# Reading a nanobody's interface with CzrA, substitution by substitution

The target is CzrA, a helix-turn-helix transcriptional repressor from Anaerococcus. The site considered here is mostly helical, with a few loop residues, and mixes aromatic and aliphatic side chains with charges of both signs.

Target sequence: MEKSFENVSNNDLFDLANLFKVFSDSTRIRILFSLFDYEKNVNTISKELNLSQSAISHQLRYLKDSNLVKSQRDGQAMIYALSDRHVKFIIKLGLEHLYEDR

Starting nanobody (VHH) sequence: QVQLVESGGGMVQPGGSLRLSCAASGFTLRLDAMHWVRRAPGKGPEWVSTIKVVNGATIYADSVKGRFTISRDNAKNTLYLQMNSLKPEDTALYYCAKEGDSLYSEKDALEYWGQGTQVTVSS

A model of the two together, with the target as the first chain:
Amino acid sequence: MEKSFENVSNNDLFDLANLFKVFSDSTRIRILFSLFDYEKNVNTISKELNLSQSAISHQLRYLKDSNLVKSQRDGQAMIYALSDRHVKFIIKLGLEHLYEDR
Amino acid sequence: QVQLVESGGGMVQPGGSLRLSCAASGFTLRLDAMHWVRRAPGKGPEWVSTIKVVNGATIYADSVKGRFTISRDNAKNTLYLQMNSLKPEDTALYYCAKEGDSLYSEKDALEYWGQGTQVTVSS
């Protein structure tokens, strides 16, 4: 049985701030959004965003190290997906908030 | 409160056309994959079409490819299904639907549905 969290600590808030720093880059947000519908390899993301494969690979490594994307081998290529539904919902809520302020 | 309201159904002769609408409220339609599903008399639900989020890619059941077109108007928060070359086997109650928004929603389950709009194709 998992114990409930009674209070949000200052350490929790620092960790949350660090999470949002990962989201604070427009290229990283574009990569995450590109993965909303299905998993993709680097070449596909590179073409969709009109950025080099090396730039995309670098950002995917950072996102993977930050637990925002996951990867798996599919034959000869690595494919990437959002790590879980939290990532998708964070971006959706952010966009919906921005649309409310328009 | 998520709401989906379908309209535009009716009776039409074989070979005819109809355009269905699905007015959405309580969420931003552009940010969700949206689906059309139909239920023929005495049958279970049959998936018809999907429009995806990222680039608006569309996919169709084999039975409707080339005849039906899914689209959306993001400014009106409305989903459409253009149905051409209608056949008697297209007779059904048509629903628009989306997956749940909660972390606790069943993955890939269509949790939100409209009341449906009836399409009847008969001579």

Residues are numbered sequentially along each chain, not by an antibody scheme. All the structures and binding outcomes described here come from computation, and none has been measured.

In the starting model, the binder's CDR1 lies against target K92, L95, E96 and Y99. CDR2 meets target F33, S34, F36 and D37, while CDR3 reaches target R85, H86 and F89. Every substitution is made in the binder, and each design is compared with its parent, the best design up to that point.

## 1. V53L

What happens when V53L lengthens a hydrophobic side chain in CDR2? Predicted affinity falls. The parent's valine rests against target F33 and F36 and makes a backbone hydrogen bond to D37, whereas the leucine variant cannot be placed with confidence. The spot beside these two rings may suit only a compact side chain.

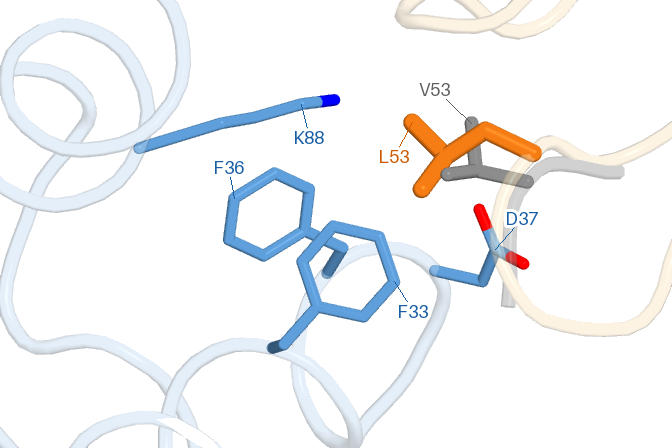
V53L beside target F33, F36, D37 and K88, with the old side chain gray, the new one orange and target residues blue. Each close-up shows one of several predicted models, with close polar atoms joined by dashes; some don't hold up in repeat predictions, and the text doesn't count them.

## 2. K52D

Does reversing a CDR2 charge with K52D matter next to target D37? Computed binding stays about level, and the parent is kept. Aspartate touches D37 as lysine does, although it brings like charges together, and binder L31 loses contact with target E96. Charge at position 52 seems to count for little.

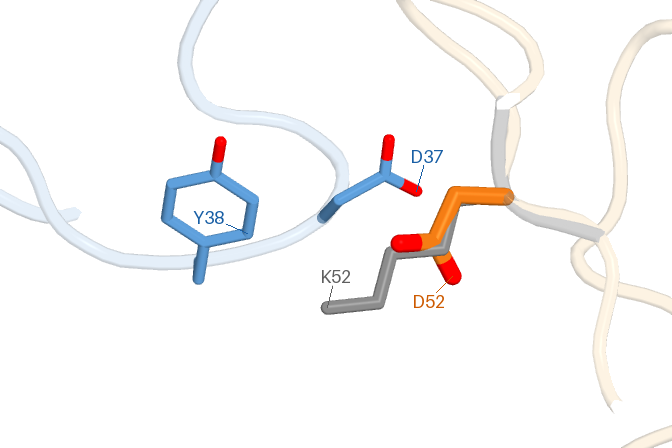
K52D with target D37 and Y38.

## 3. N55D

How about an acid farther along CDR2, through N55D? Predicted affinity hardly moves, so asparagine stays. It only grazes target E48, while aspartate sits near the like charge of target D37. The position is probably too peripheral for that repulsion to cost much.

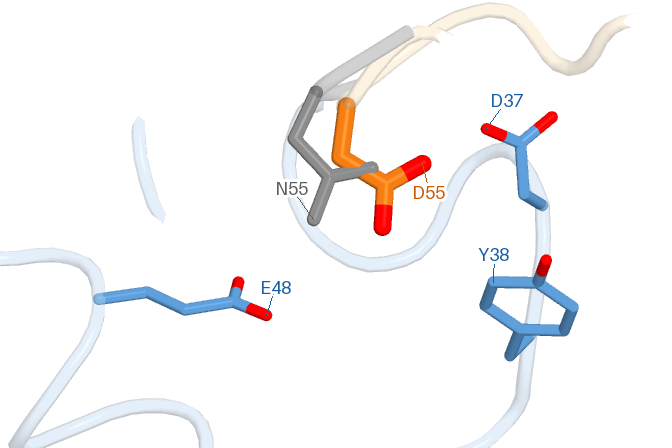
N55D with target D37, Y38 and E48.

## 4. V53H

Can V53H set a ring against the target's phenylalanines? Computed binding goes down. Valine's contacts with target F33, F36 and D37 give way to an uncertain binding geometry. Histidine and leucine differ in polarity but both are larger than valine and lack its beta branch, which suggests that shape is the shared problem.

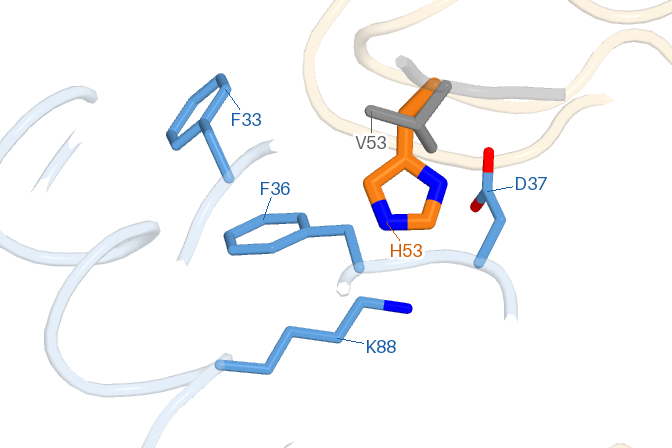
V53H with target F33, F36, D37 and K88.

## 5. T28Y

What does a ring do in CDR1, with T28Y? Predicted affinity rises, and this design becomes the parent. Threonine contacts only target Y99, while tyrosine lies against both E96 and Y99. These residues are about a helical turn apart, and a broad ring plausibly helps by covering the surface between them.

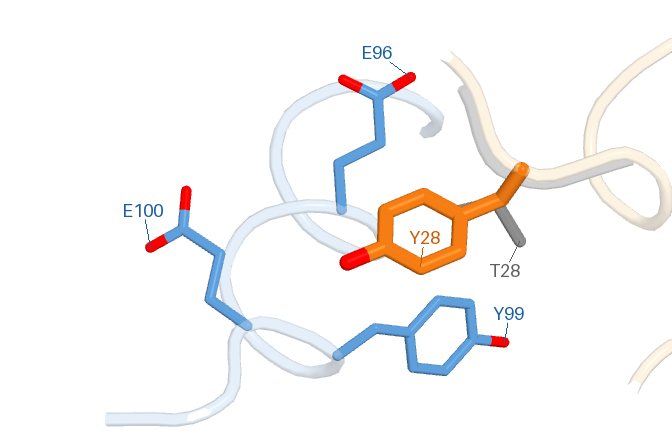
T28Y with target E96, Y99 and E100.

## 6. V54A/L103F

What if V54A/L103F shrinks a CDR2 side chain and enlarges one in CDR3? Computed binding goes down sharply. In the parent, V54 fits against target F33, S34 and D37, and L103 against target R85, H86 and F89, each also making a backbone hydrogen bond. The variant has no reliable placement. Alanine could leave a gap and phenylalanine could crowd its neighbors, but their effects cannot be separated here.

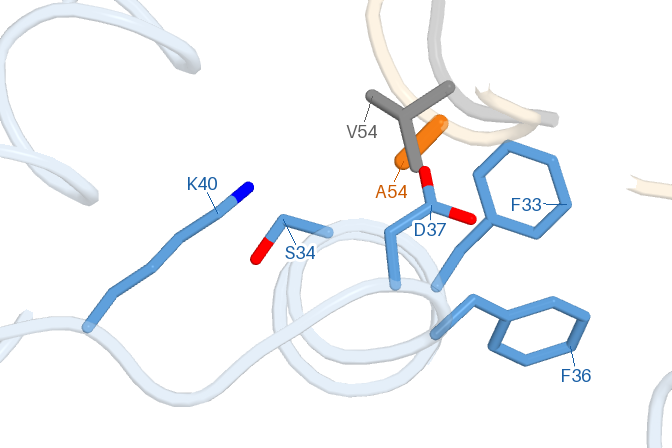
V54A with target F33, S34, F36, D37 and K40.

## 7. Y28R

Would Y28R, a positive charge near target E96, suit CDR1? Predicted affinity falls a long way. Tyrosine's packing against target E96 and Y99 is not replaced by any dependable arrangement. This patch appears to reward a flat ring more than a flexible side chain of complementary charge.

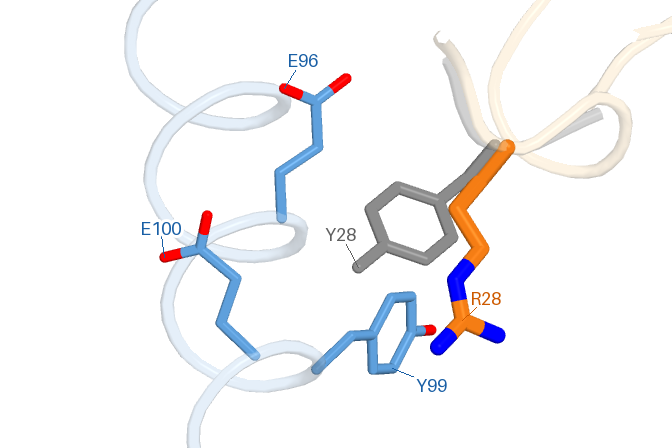
Y28R with target E96, Y99 and E100.

## 8. D101L

How does CDR3 respond when D101L trades an acid for a hydrophobic side chain? Computed binding goes down steeply, and the model cannot settle on a complex. In this parent the aspartate only brushes target F89 and K92, too little to explain the loss. It does form a salt bridge with K92 in the starting design, so its charge may matter.

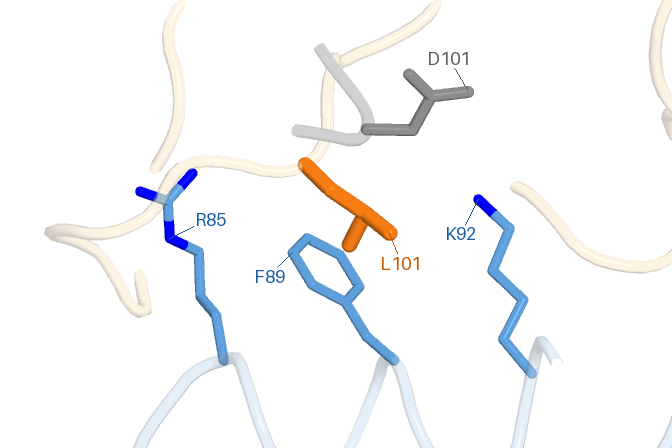
D101L laid onto the earlier design's pose, with target R85, F89 and K92.

## 9. Y104R

Does it matter if Y104R replaces a CDR3 ring with arginine? Predicted affinity is about the same, and the parent stands. Tyrosine makes only glancing contact with target R85, and arginine finds no lasting partner. Neither side chain seems to contribute much to the interface.

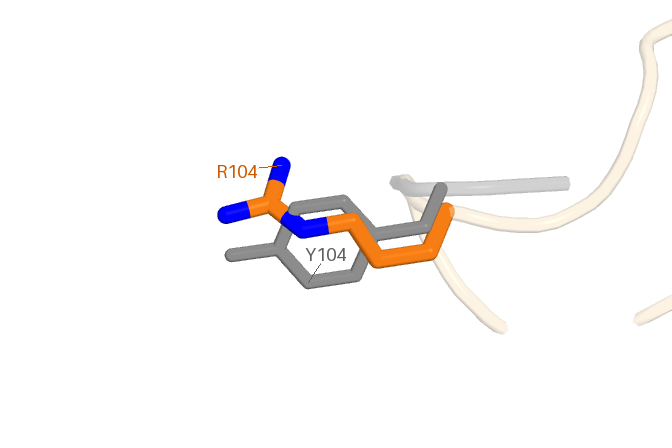
Y104R, with no target residue close enough to be drawn.

## 10. S102L

What follows when S102L adds bulk to CDR3? Computed binding goes down. Position 102 keeps its backbone hydrogen bond to target R85, but the binder's neighboring L103 no longer packs against that arginine. The larger side chain may shift the loop, so a substitution can preserve its own contact and still disturb the next one.

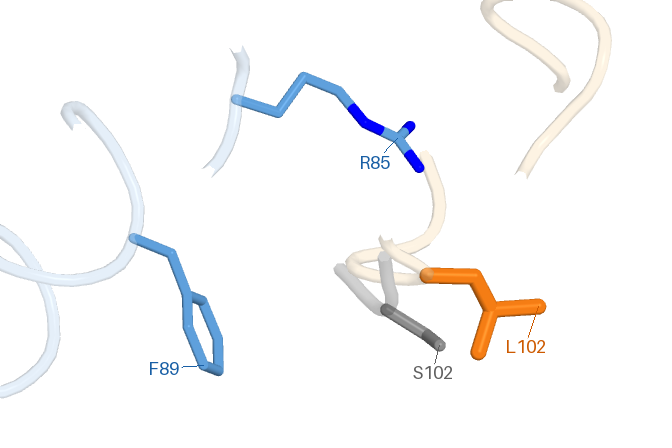
S102L with target R85 and F89.

## 11. V54R

How does V54R fare, given the target's acidic residues near CDR2? Predicted affinity falls heavily. Valine nestles against target F33, S34 and D37, with a backbone hydrogen bond to D37, while the arginine variant yields no trustworthy pose. A long, charged side chain probably cannot fit the same space.

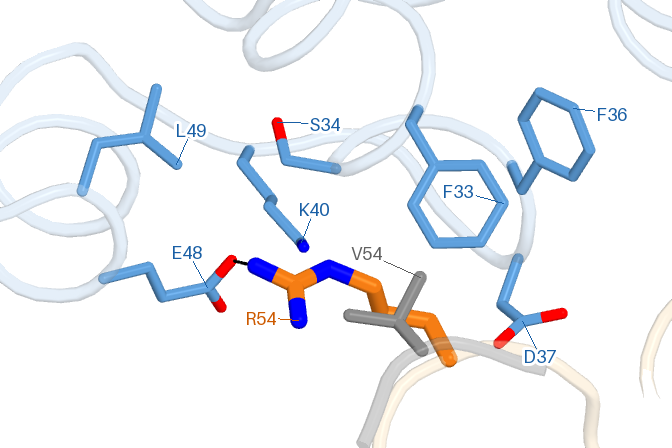
V54R with target F33, S34, F36, D37, K40, E48 and L49.

## 12. K107E

What comes of K107E, a CDR3 charge reversal near target R85? Computed binding is essentially unchanged, and the substitution is not carried forward. Lysine scarcely reaches R85, whereas glutamate packs against it. The closer contact and opposite charges look favorable, so the contacts do not explain the flat result.

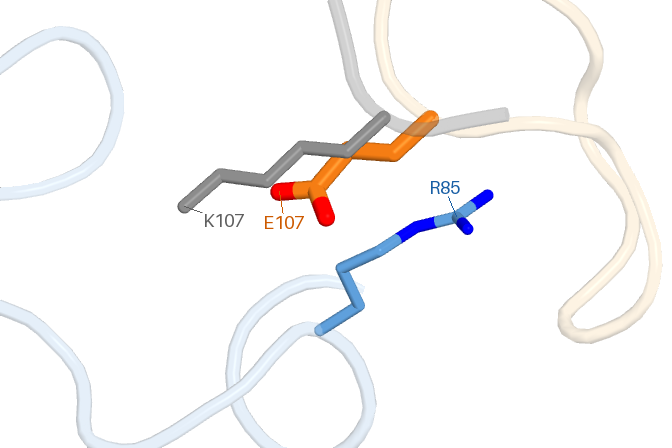
K107E with target R85.

## 13. L31K

Can lysine do leucine's job in CDR1, as in L31K? Predicted affinity falls far below the parent's. Leucine sits among target K92, L95, E96 and Y99, and with lysine the binder's placement becomes uncertain. A likely reason is the cost of partly burying a charge in this cluster, close to the positive K92.

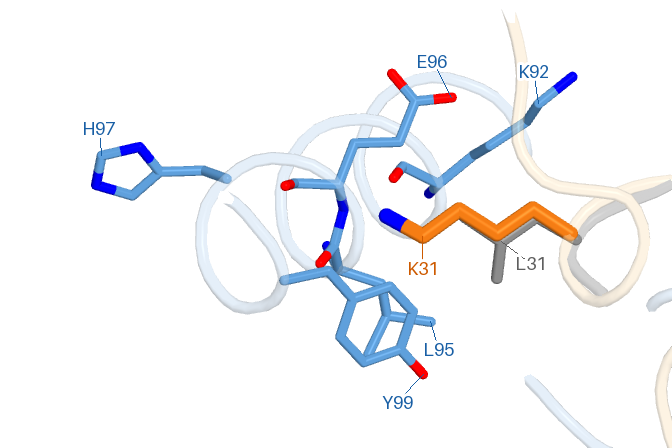
L31K laid onto the earlier design's pose, with target K92, L95, E96, H97 and Y99.

## 14. K52Y

What happens when K52Y puts an aromatic side chain in CDR2? Computed binding goes up by a wide margin, giving a new parent that carries Y28 and Y52. Lysine contacts target D37 alone, while tyrosine also reaches target Y38. Since lysine and aspartate perform alike here, the gain probably comes from the ring's added packing and has little to do with charge.

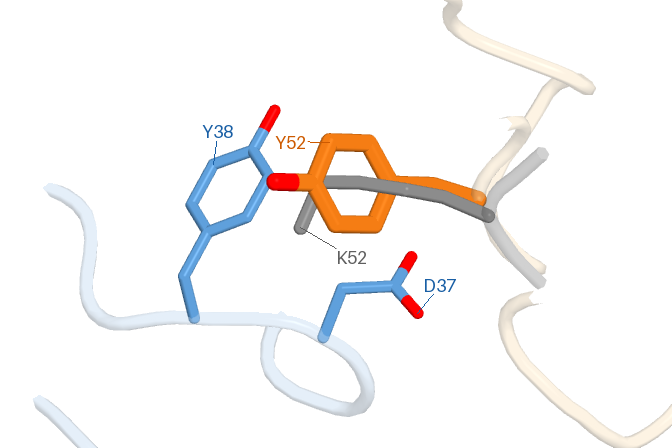
K52Y with target D37 and Y38.

## 15. Y52G

And if Y52G removes that side chain altogether? Predicted affinity falls sharply. Glycine loses target Y38 and keeps only a faint touch on D37. Binder V54 gains packing against D37, but this evidently does not make up for the missing ring. Glycine may also loosen the loop.

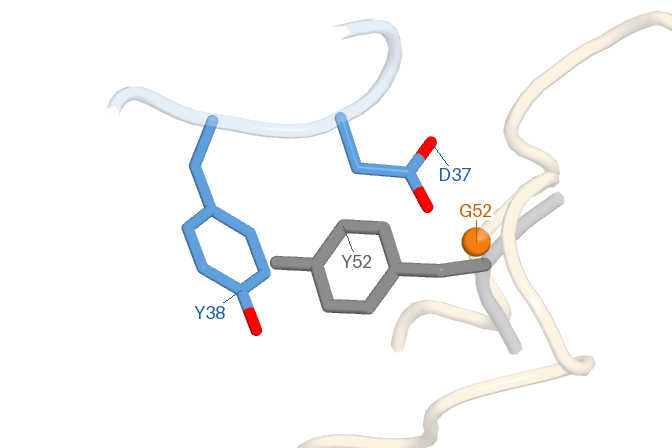
Y52G with target D37 and Y38.

## 16. A33P/S105P

What do prolines in CDR1 and CDR3 do, through A33P/S105P? Computed binding holds roughly steady, and neither is kept. Position 33 goes from skimming target D37 to skimming both D37 and K88. Position 105 exchanges a backbone hydrogen bond to target R85 for packing against it, consistent with proline's lack of an amide hydrogen. Each change may be neutral, or the two may offset each other.

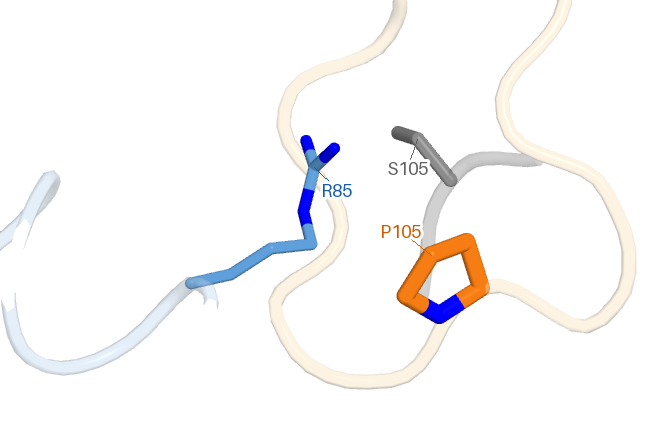
S105P with target R85.

## 17. Y28F/L103V

What is the effect of trimming side chains in CDR1 and CDR3 with Y28F/L103V? Predicted affinity rises, and this design takes over as parent. Phenylalanine retains target E96 and Y99 and adds E100, while valine keeps leucine's contacts with target R85, H86 and F89.

Elsewhere, binder E99 gains a salt bridge with target R85, and binder S105 loses its backbone hydrogen bond to it. CDR3 may be settling differently around that arginine, but this comparison alone cannot credit either substitution.

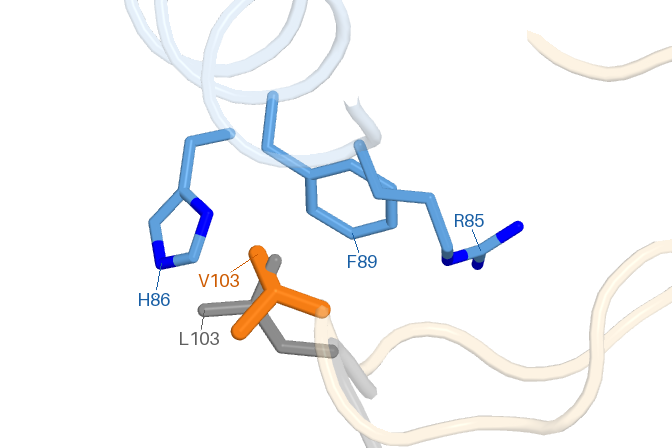
L103V with target R85, H86 and F89.

## 18. F28Y

Does restoring the hydroxyl with F28Y make a difference? Computed binding shows no clear change, so F28 remains. Tyrosine still lies against target E96 and Y99, though the E100 contact goes. Because the two rings perform alike alongside V103, the preceding gain more likely comes from L103V.

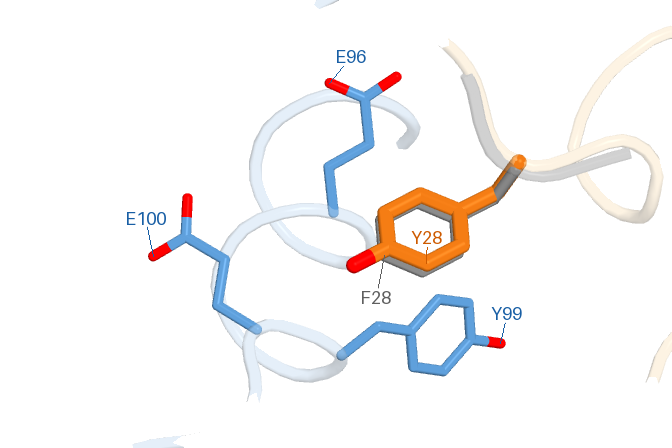
F28Y with target E96, Y99 and E100.

## 19. Y52G

How does Y52G fare now that the parent carries F28 and V103? Once again, predicted affinity falls steeply. Packing against target D37 and Y38 dwindles to a marginal contact with D37. The same result in two parents strengthens the inference that this ring is an important part of the interface.

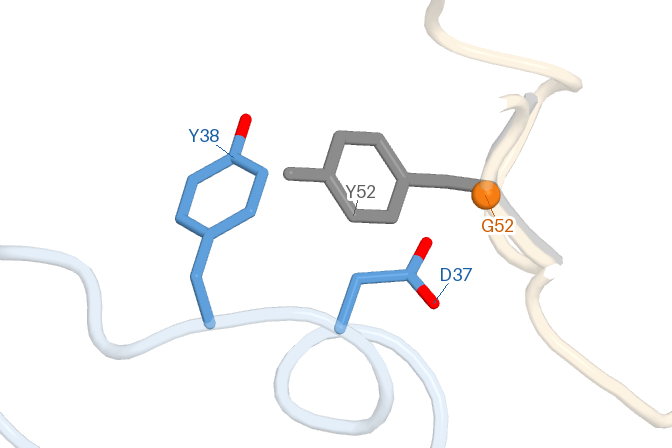
Y52G with target D37 and Y38.

## The resulting design and what the predictions favor

The best design overall is design 17, which differs from the start by T28F/K52Y/L103V. Its predicted affinity is far above the starting design's, and its interface is modelled with moderate confidence.

Final sequence: QVQLVESGGGMVQPGGSLRLSCAASGFFLRLDAMHWVRRAPGKGPEWVSTIYVVNGATIYADSVKGRFTISRDNAKNTLYLQMNSLKPEDTALYYCAKEGDSVYSEKDALEYWGQGTQVTVSS

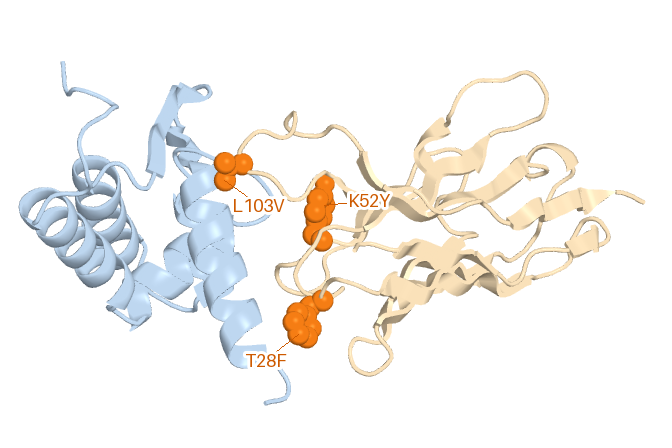
The whole final complex, with the target pale blue, the binder pale orange and side chains that differ from the start as orange spheres.

In CDR1, the predictions favor an aromatic ring at position 28, either phenylalanine or tyrosine, over target E96 and Y99. They also favor leucine at 31, among target K92, L95, E96 and Y99. In the final model, binder R30 touches target Y99 and binder D32 forms a salt bridge with target K92, although neither position is varied here.

In CDR2, they favor tyrosine at 52 against target D37 and Y38. Compact valines suit positions 53 and 54, which together cover target F33, S34 and F36 and make backbone hydrogen bonds to D37.

In CDR3, they favor aspartate at 101 near target K92, a small serine at 102, and probably valine at 103 against target R85, H86 and F89. Target R85 is also held by a salt bridge from binder E99 and by backbone hydrogen bonds with binder G100 and S102. The substitutions tried at binder positions 33, 55, 104, 105 and 107 make little computed difference.

The predictions argue against long, positively charged side chains at binder positions 28, 31 and 54, even with target acids nearby. They also disfavor extra bulk at 53 or 102, leucine in place of the acid at 101, and loss of the ring at 52. In these models, CzrA prefers rings where they can span neighboring residues and small side chains where the fit is already close.